Tuning a nanobody against a Micrococcaceae DUF6318 protein

The starting design is a nanobody (VHH) that sits against its target, a DUF6318 domain-containing protein from Micrococcaceae, using all three CDR loops. The structures and binding effects described here come from computation, not from experiment.

Target, possibly one domain of the protein: MSCLSSATFSSVRPWTAVMALTMAVLLSGCQGGPAPSTQPSESSSTTASPATSAPVPTASATPSAPAVYKPADAKGKAENVPVPVMPELAKENSKAGLEAFIGYYYATLSYAYETGTTEKLLPLSSPTCALCTSLRKGIEASWKDGKWIAGATIRSATVEATFDPSASTQVAAIQVIQEPIEIRDRDGSLYQDPTGATNSASRAAMTFDDQRWLLVDLGLIR

Starting nanobody: QVQLQESGGGLVQAGGSLRLSCAASGRTSDIYAVGWFRQAPGKEREFVTAIIWDRGSTNYADSVKGRFTISRDNAKNTAYLQMNSLKPEDTAVYYCAGAQGPILGVQEQYAYWGQGTQVTVSS

The predicted pose of the binder on its target:
Amino acid sequence: MSCLSSATFSSVRPWTAVMALTMAVLLSGCQGGPAPSTQPSESSSTTASPATSAPVPTASATPSAPAVYKPADAKGKAENVPVPVMPELAKENSKAGLEAFIGYYYATLSYAYETGTTEKLLPLSSPTCALCTSLRKGIEASWKDGKWIAGATIRSATVEATFDPSASTQVAAIQVIQEPIEIRDRDGSLYQDPTGATNSASRAAMTFDDQRWLLVDLGLIR
Amino acid sequence: QVQLQESGGGLVQAGGSLRLSCAASGRTSDIYAVGWFRQAPGKEREFVTAIIWDRGSTNYADSVKGRFTISRDNAKNTAYLQMNSLKPEDTAVYYCAGAQGPILGVQEQYAYWGQGTQVTVSS
Repeated sequence: MSCLSSATFSSVRPWTAVMALTMAVLLSGCQGGPAPSTQPSESSSTTASPATSAPVPTASATPSAPAVYKPADAKGKAENVPVPVMPELAKENSKAGLEAFIGYYYATLSYAYETGTTEKLLPLSSPTCALCTSLRKGIEASWKDGKWIAGATIRSATVEATFDPSASTQVAAIQVIQEPIEIRDRDGSLYQDPTGATNSASRAAMTFDDQRWLLVDLGLIR
Repeated sequence: QVQLQESGGGLVQAGGSLRLSCAASGRTSDIYAVGWFRQAPGKEREFVTAIIWDRGSTNYADSVKGRFTISRDNAKNTAYLQMNSLKPEDTAVYYCAGAQGPILGVQEQYAYWGQGTQVTVSS
């Protein structure tokens, strides 16, 4: 008796429902406005004051230098890793929006490799995407017990999308480039032999609903 | 989807050898790598070795380096595990597994699993 037999559903989802378009076209416009008012409270008043009171310059409130990004290595985890931000274009139901979303997915996946933080990655895919789930779980496991990942940078080098506005599911072919993956144990030694660099092709299937793309399938092209 | 079937397990004396096979069928294009895991009674499943299907690159757990060799035959969709210099601590159920991603030493990377084959190494 196999406990895995119920998980043998085909990875090829039937996306033949291409004629069933959702009519939900709503723009929610309550995106936060700019900061309220600036507070330009500078000490500009001059008063005949007691001697020895030097003015306290507000120049010390000048923004400090930004935190310095440090990639992971054998000495430690990455520090100050820039958080990927979803571009506004990736919220559009268009070819350009689809391509921007794919770029954001791989930037977020790369961020997850580098930091162990998968919270931003998780909502970008459906549970139907077995490869998406497998990538996330592999990362999470690699960060347990004080381990970290070095290298592993991954990107979508090219994206070739077929965009059919009448279809409920969109597809793209993606050139995926990944640097070698090192898993470092707590003491900085290699937990396992590194996985070598790759340059491969993937196919992606996505849906768009409520100003949001969702990856519903991802697979290797051989 | 993908089905994996192990064969070749059995009873062997310490110092002996066995060769396990893992035949893959179904949608084998979903497999990035084939790995072997083992589980001794009362212990958690542990990584043994893996081979990246398209490139043939291999990974080994330290406990088996120099004694075990993984290989594959792409035409037969089959991976092999040659186990030499077997020790009683190698006694376990051996599982073949198919990974969809590149982090080969963690079982969470593997979406497809065989039913396992028993290897018993006697003193």

Numbering is sequential along each chain rather than following an antibody scheme. Residues named with numbers up to 109 are the binder's, and all higher ones are the target's.

CDR3 lies along a helical stretch of the target from Leu131 to Ala141, with Ile103 reaching Tyr113. CDR1 and CDR2 meet the target's Arg222, while binder Asn59 and Lys65 hold its Asp193. Each mutant is made from the template, the best design so far, and compared with it.

1. Problem: CDR3's Gln109 hydrogen-bonds to the target's Ser134 through both side chain and backbone. What does Q109M do?

Solution: The mutant is predicted to bind more tightly and becomes the template. Met109 gives up the hydrogen bonds and rests against Ser134 and Leu135. Covering this partly greasy helix surface probably repays their loss, even with a salt bridge from Glu108 to the target's Lys144 also gone.

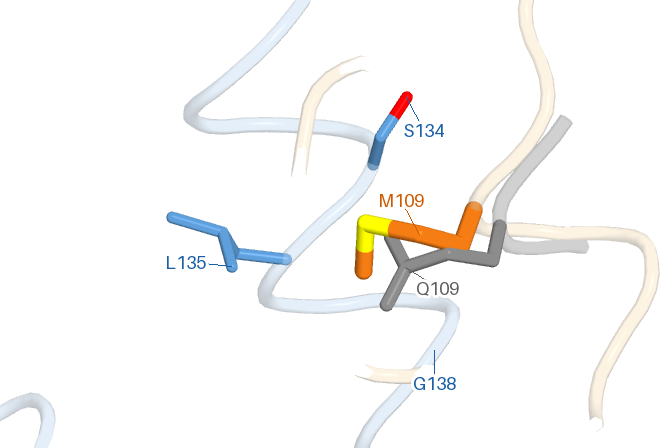
Q109M beside Ser134, Leu135 and Gly138, with the old side chain gray, the new one orange and target residues blue. Each close-up shows one of several predicted models, with close polar atoms joined by dashes; the text counts only contacts that most of the models share.

2. Problem: CDR2's Asp54 forms a salt bridge with the target's Arg222, while in CDR3 Gly101 grazes Leu131 and Leu104 leans on Thr195. How do D54N, G101A and L104N fare together?

Solution: Predicted binding is far weaker. Asn54 has no lasting contact, Asn104 only skims Gln192 and Thr195, and Ala101 adds little. Losing both a charge pair and a nonpolar contact is the likely cost, though their shares cannot be separated.

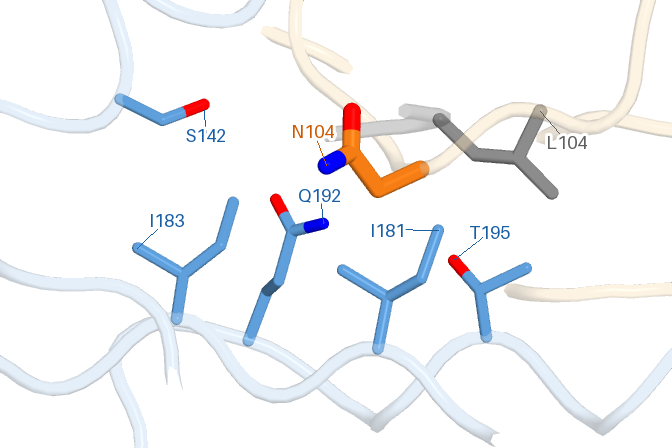
L104N near the target's Ile181, Ile183, Gln192 and Thr195.

3. Problem: CDR1's Ile31 hydrogen-bonds to the target's Arg222 through its backbone, and CDR3's Ile103 nestles against Tyr113, Gly138 and Ile139. What follows from I31M with I103V?

Solution: This pair is predicted to bind much more weakly. Met31 keeps the backbone bond, although Ser29 loses its own to Arg222. Val103 still meets Tyr113 but trades Gly138 and Ile139 for Ile181 and Ile183. Valine may be too short to span this hydrophobic pocket.

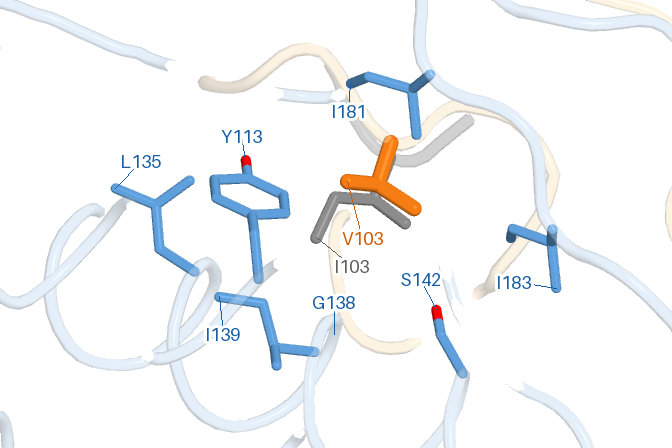
I103V among the target's Tyr113, Gly138, Ile139, Ile181 and Ile183.

4. Problem: CDR1's Asp30 brushes the target's Arg222, Ile103 occupies the Tyr113 pocket, and CDR3's Val106 touches Gly138 and Ala141. What about D30S, I103L and V106I?

Solution: Tighter binding is predicted, and all three mutations enter the template. Ser30 remains marginal and Leu103 keeps isoleucine's partners, while Ile106 now lies against Gly138, Ser142 and Ile183. Its longer reach between helix and strand may help, but no mutation is tested alone here.

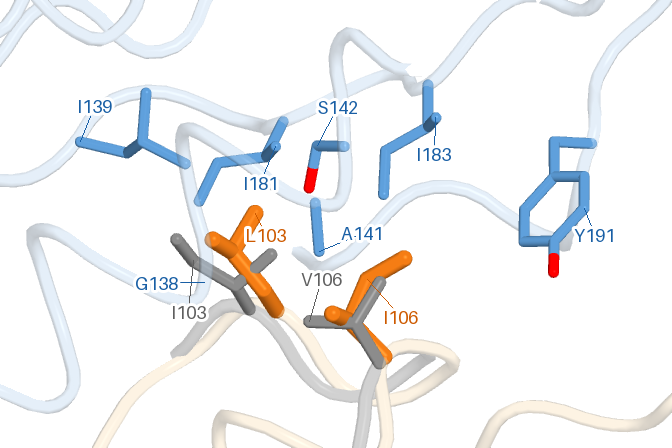
I103L and V106I with the target's Gly138, Ile139, Ser142 and Ile183.

5. Problem: The backbone of Gly105, in CDR3, hydrogen-bonds to the target's Gln192. What happens with G105S?

Solution: The mutant is predicted to bind far more weakly. It has no reliable modelled position on the target, so contacts cannot explain the result. Glycine may allow a loop shape that residues with side chains adopt less easily.

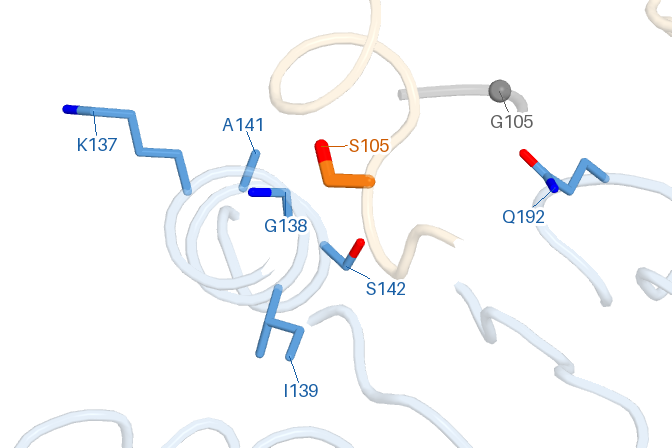
G105S laid onto the template's pose, near the target's Gly138, Ala141, Ser142 and Gln192.

6. Problem: CDR1's Ser29 makes a backbone hydrogen bond to the target's Arg222, CDR2's Ile52 grazes Thr195, and Ile106 contacts Gly138, Ser142 and Ile183. Where do S29D, I52F and I106S lead?

Solution: They lead to much weaker predicted binding. Phe52 settles against Thr195, but Asp29 loses the backbone bond and Ser106 only skims the helix. A small polar residue at 106 probably leaves hydrophobic surface uncovered, although the other mutations may contribute.

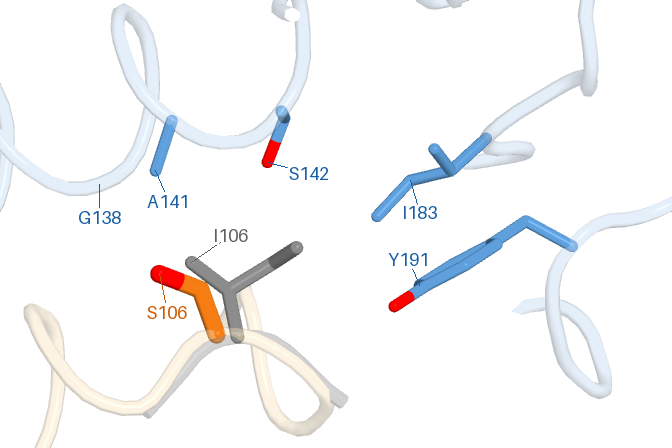
I106S facing the target's Gly138, Ala141, Ser142 and Ile183.

7. Problem: Ile31 has its backbone bond to the target's Arg222, CDR2's Arg55 hydrogen-bonds to the backbone of Ala197, and Gly101 lightly touches Leu131. What is the effect of I31T, R55N and G101V?

Solution: The combination is expected to bind far more weakly. Thr31 keeps its bond, Asn55 loses touch with the target, and Val101 presses against Leu131 and Leu135. The lost arginine bond may matter, or branched valine may strain a loop that previously had glycine.

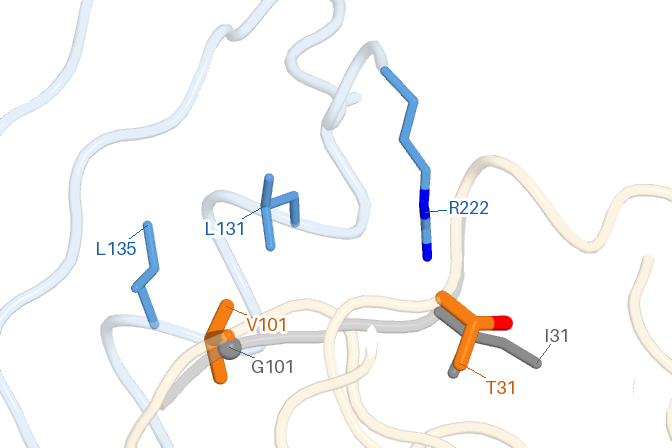
I31T and G101V with the target's Leu131, Leu135 and Arg222.

8. Problem: Ile31 engages the target's Arg222 through its main chain. How does I31L alone compare?

Solution: Predicted binding is essentially unchanged, and the template keeps isoleucine. Leu31 makes the same bond, as expected of a contact that needs no particular side chain. Hydrogen bonds from binder Asn59 to Pro194 and from Tyr60 to Asp193 vanish at no evident cost.

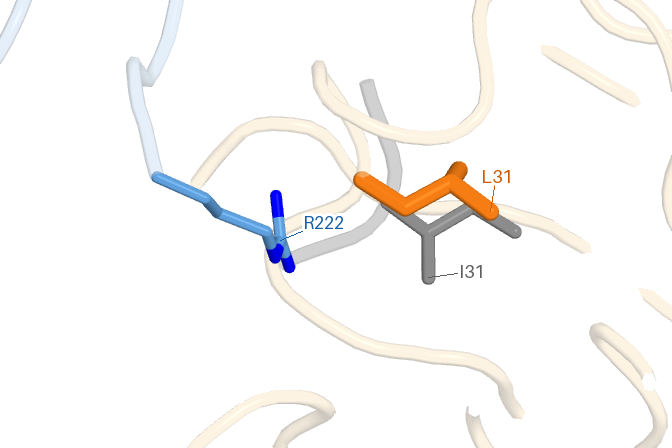
I31L next to the target's Arg222.

9. Problem: CDR3's Gln100 touches the target's Leu131 and hydrogen-bonds to Ser134, while Ile31 bonds to Arg222. What comes of I31F with Q100L?

Solution: This mutant is predicted to bind more tightly, and both mutations are carried forward. Phe31 retains the backbone bond, Leu100 covers Ala130 and Leu131, and Leu103 now also reaches Ile183. As at 109, nonpolar contact replaces hydrogen bonding to Ser134, which suggests that this helix suits greasy partners.

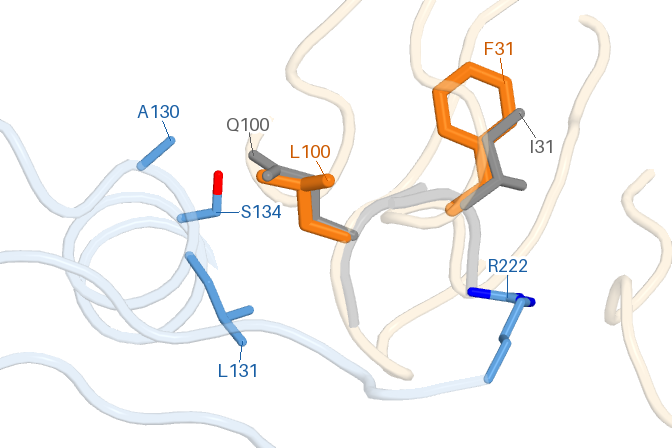
Q100L and I31F with the target's Ala130, Leu131, Ser134 and Arg222.

10. Problem: Ser29 bonds to the target's Arg222 through its backbone. Does S29N make a difference?

Solution: The prediction hardly moves, so serine stays. Asn29 preserves the bond, and either small, neutral, polar side chain seems compatible with it.

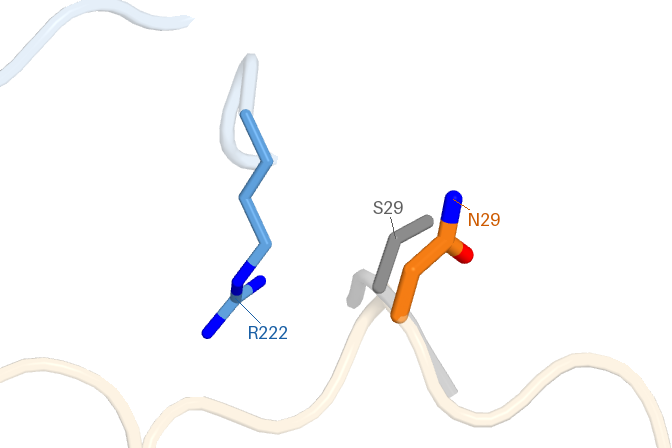
S29N beside the target's Arg222.

11. Problem: Phe31 also meets the target's Arg222 with its backbone. What does F31L do?

Solution: The mutant is predicted to bind about as tightly as the template, which keeps phenylalanine. Leu31 holds the same bond. Since isoleucine, leucine and phenylalanine appear interchangeable here, the gain in mutant 9 most likely comes from Q100L.

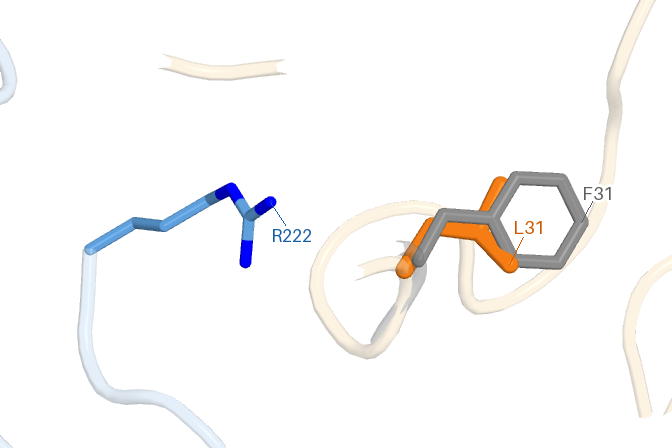
F31L alongside the target's Arg222.

12. Problem: Ser29 bonds to the target's Arg222, Leu100 covers Ala130 and Leu131, and Leu103 sits among Tyr113, Gly138, Ile139 and Ile183. How do S29A, L100W and L103F fare?

Solution: Binding is predicted to be much weaker. Ala29 loses its contact, and Trp100 shifts from Ala130 toward Ser134. Phe103 reaches Ile149 and Ile181 but leaves Gly138 and Ile139, the same partners that Val103 lost. The rings may be too bulky to seat CDR3 against the helix, though S29A could share the blame.

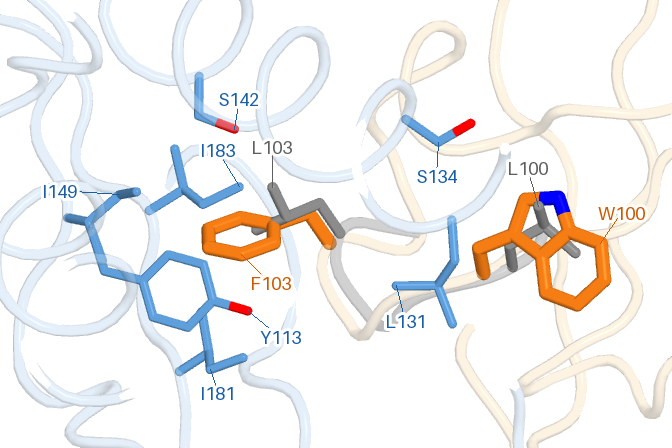
L103F and L100W with the target's Tyr113, Leu131, Ser134, Ile149, Ile181 and Ile183.

13. Problem: CDR3's Glu108 lies against the target's Lys137 and Ala141, and Phe31 bonds to Arg222. What results from F31Q with E108W?

Solution: Weaker binding is predicted. Gln31 keeps the backbone bond, while Trp108 touches Lys137 but not Ala141. Removing a negative charge beside a lysine may cost something, as may a polar side chain at 31.

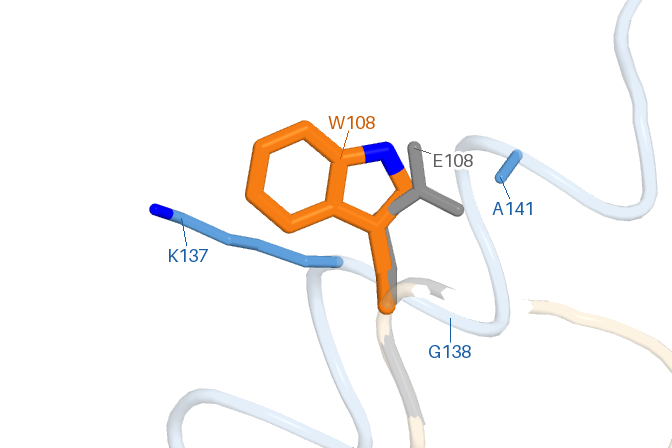
E108W by the target's Lys137, Gly138 and Ala141.

14. Problem: Arg55 now only brushes the target's Ala197 and Thr198, Gly105 bonds to Gln192, and Glu108 rests on Lys137 and Ala141. What about R55M, G105N and E108S?

Solution: The trio is predicted to bind more weakly. Met55 makes no lasting contact. Asn105 keeps the Gln192 bond and adds one to Tyr191's backbone, so glycine is not strictly required for docking. Ser108 hydrogen-bonds to the backbone of Lys137 and Gly138 but leaves Ala141. The new bonds may not repay the loss of glycine's flexibility or glutamate's reach and charge.

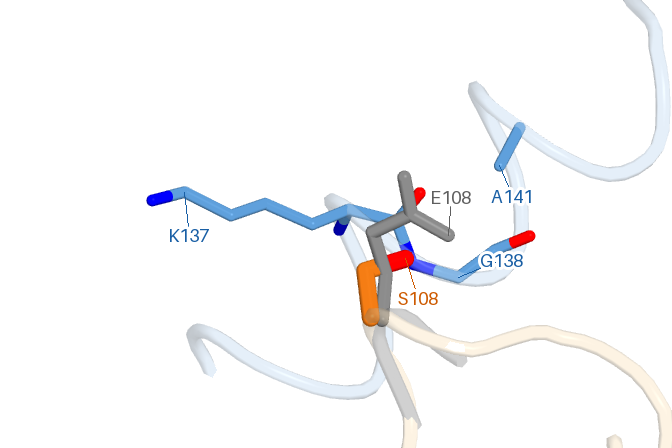
E108S against the target's Lys137, Gly138 and Ala141.

15. Problem: Ile106 fits against the target's Gly138, Ser142 and Ile183. What does I106N do on its own?

Solution: On its own, it weakens predicted binding. Asn106 hydrogen-bonds to Ser142 but gives up the nonpolar contacts, while Leu103 loses Ile183 and Glu108 loses Ala141. In line with the serine in mutant 6, a polar group seems a poor substitute for hydrophobic bulk here.

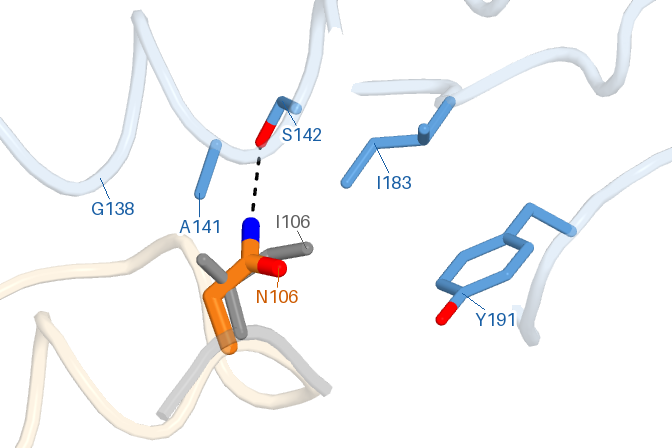
I106N near the target's Gly138, Ala141, Ser142 and Ile183.

The best design is mutant 9, carrying D30S, I31F, Q100L, I103L, V106I and Q109M. It has a confidently modelled interface and is predicted to bind far more tightly than the starting nanobody.

Final sequence: QVQLQESGGGLVQAGGSLRLSCAASGRTSSFYAVGWFRQAPGKEREFVTAIIWDRGSTNYADSVKGRFTISRDNAKNTAYLQMNSLKPEDTAVYYCAGALGPLLGIQEMYAYWGQGTQVTVSS

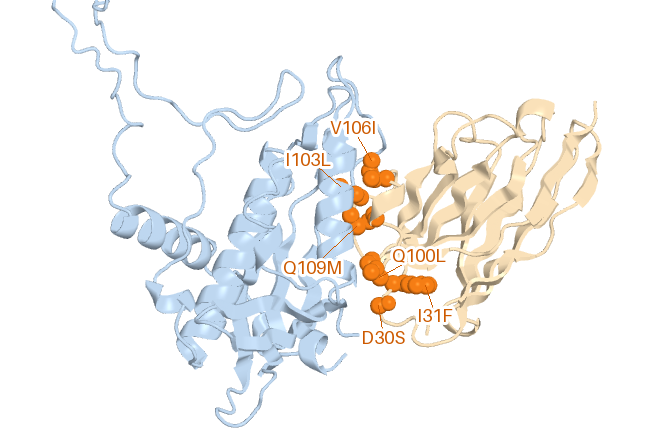
The final complex, with the target pale blue, the binder pale orange and side chains that differ from the start as orange spheres.

Against this target, the predictions favor medium-sized nonpolar side chains in CDR3. Leu100 and Met109 cover the helix from Ala130 to Leu135, Leu103 fills the pocket between Tyr113 and Ile139, and Ile106 bridges Gly138 and Ser142 to Ile183. They also favor keeping Gly105 for its backbone bond to Gln192 and, less certainly, Gly101, Leu104, Arg55 and Glu108.

Polar anchors complete the modelled interface. Asp54 and the backbones of residues 29 and 31 hold the target's Arg222, while Asn59 and Lys65 hold Asp193. Position 29 accepts serine or asparagine, and 31 accepts isoleucine, leucine or phenylalanine.

The predictions argue against serine at 105 and polar residues at 106. On evidence from combined mutations only, they also discourage valine or phenylalanine at 103, tryptophan at 100 or 108, and removing the charge at 54.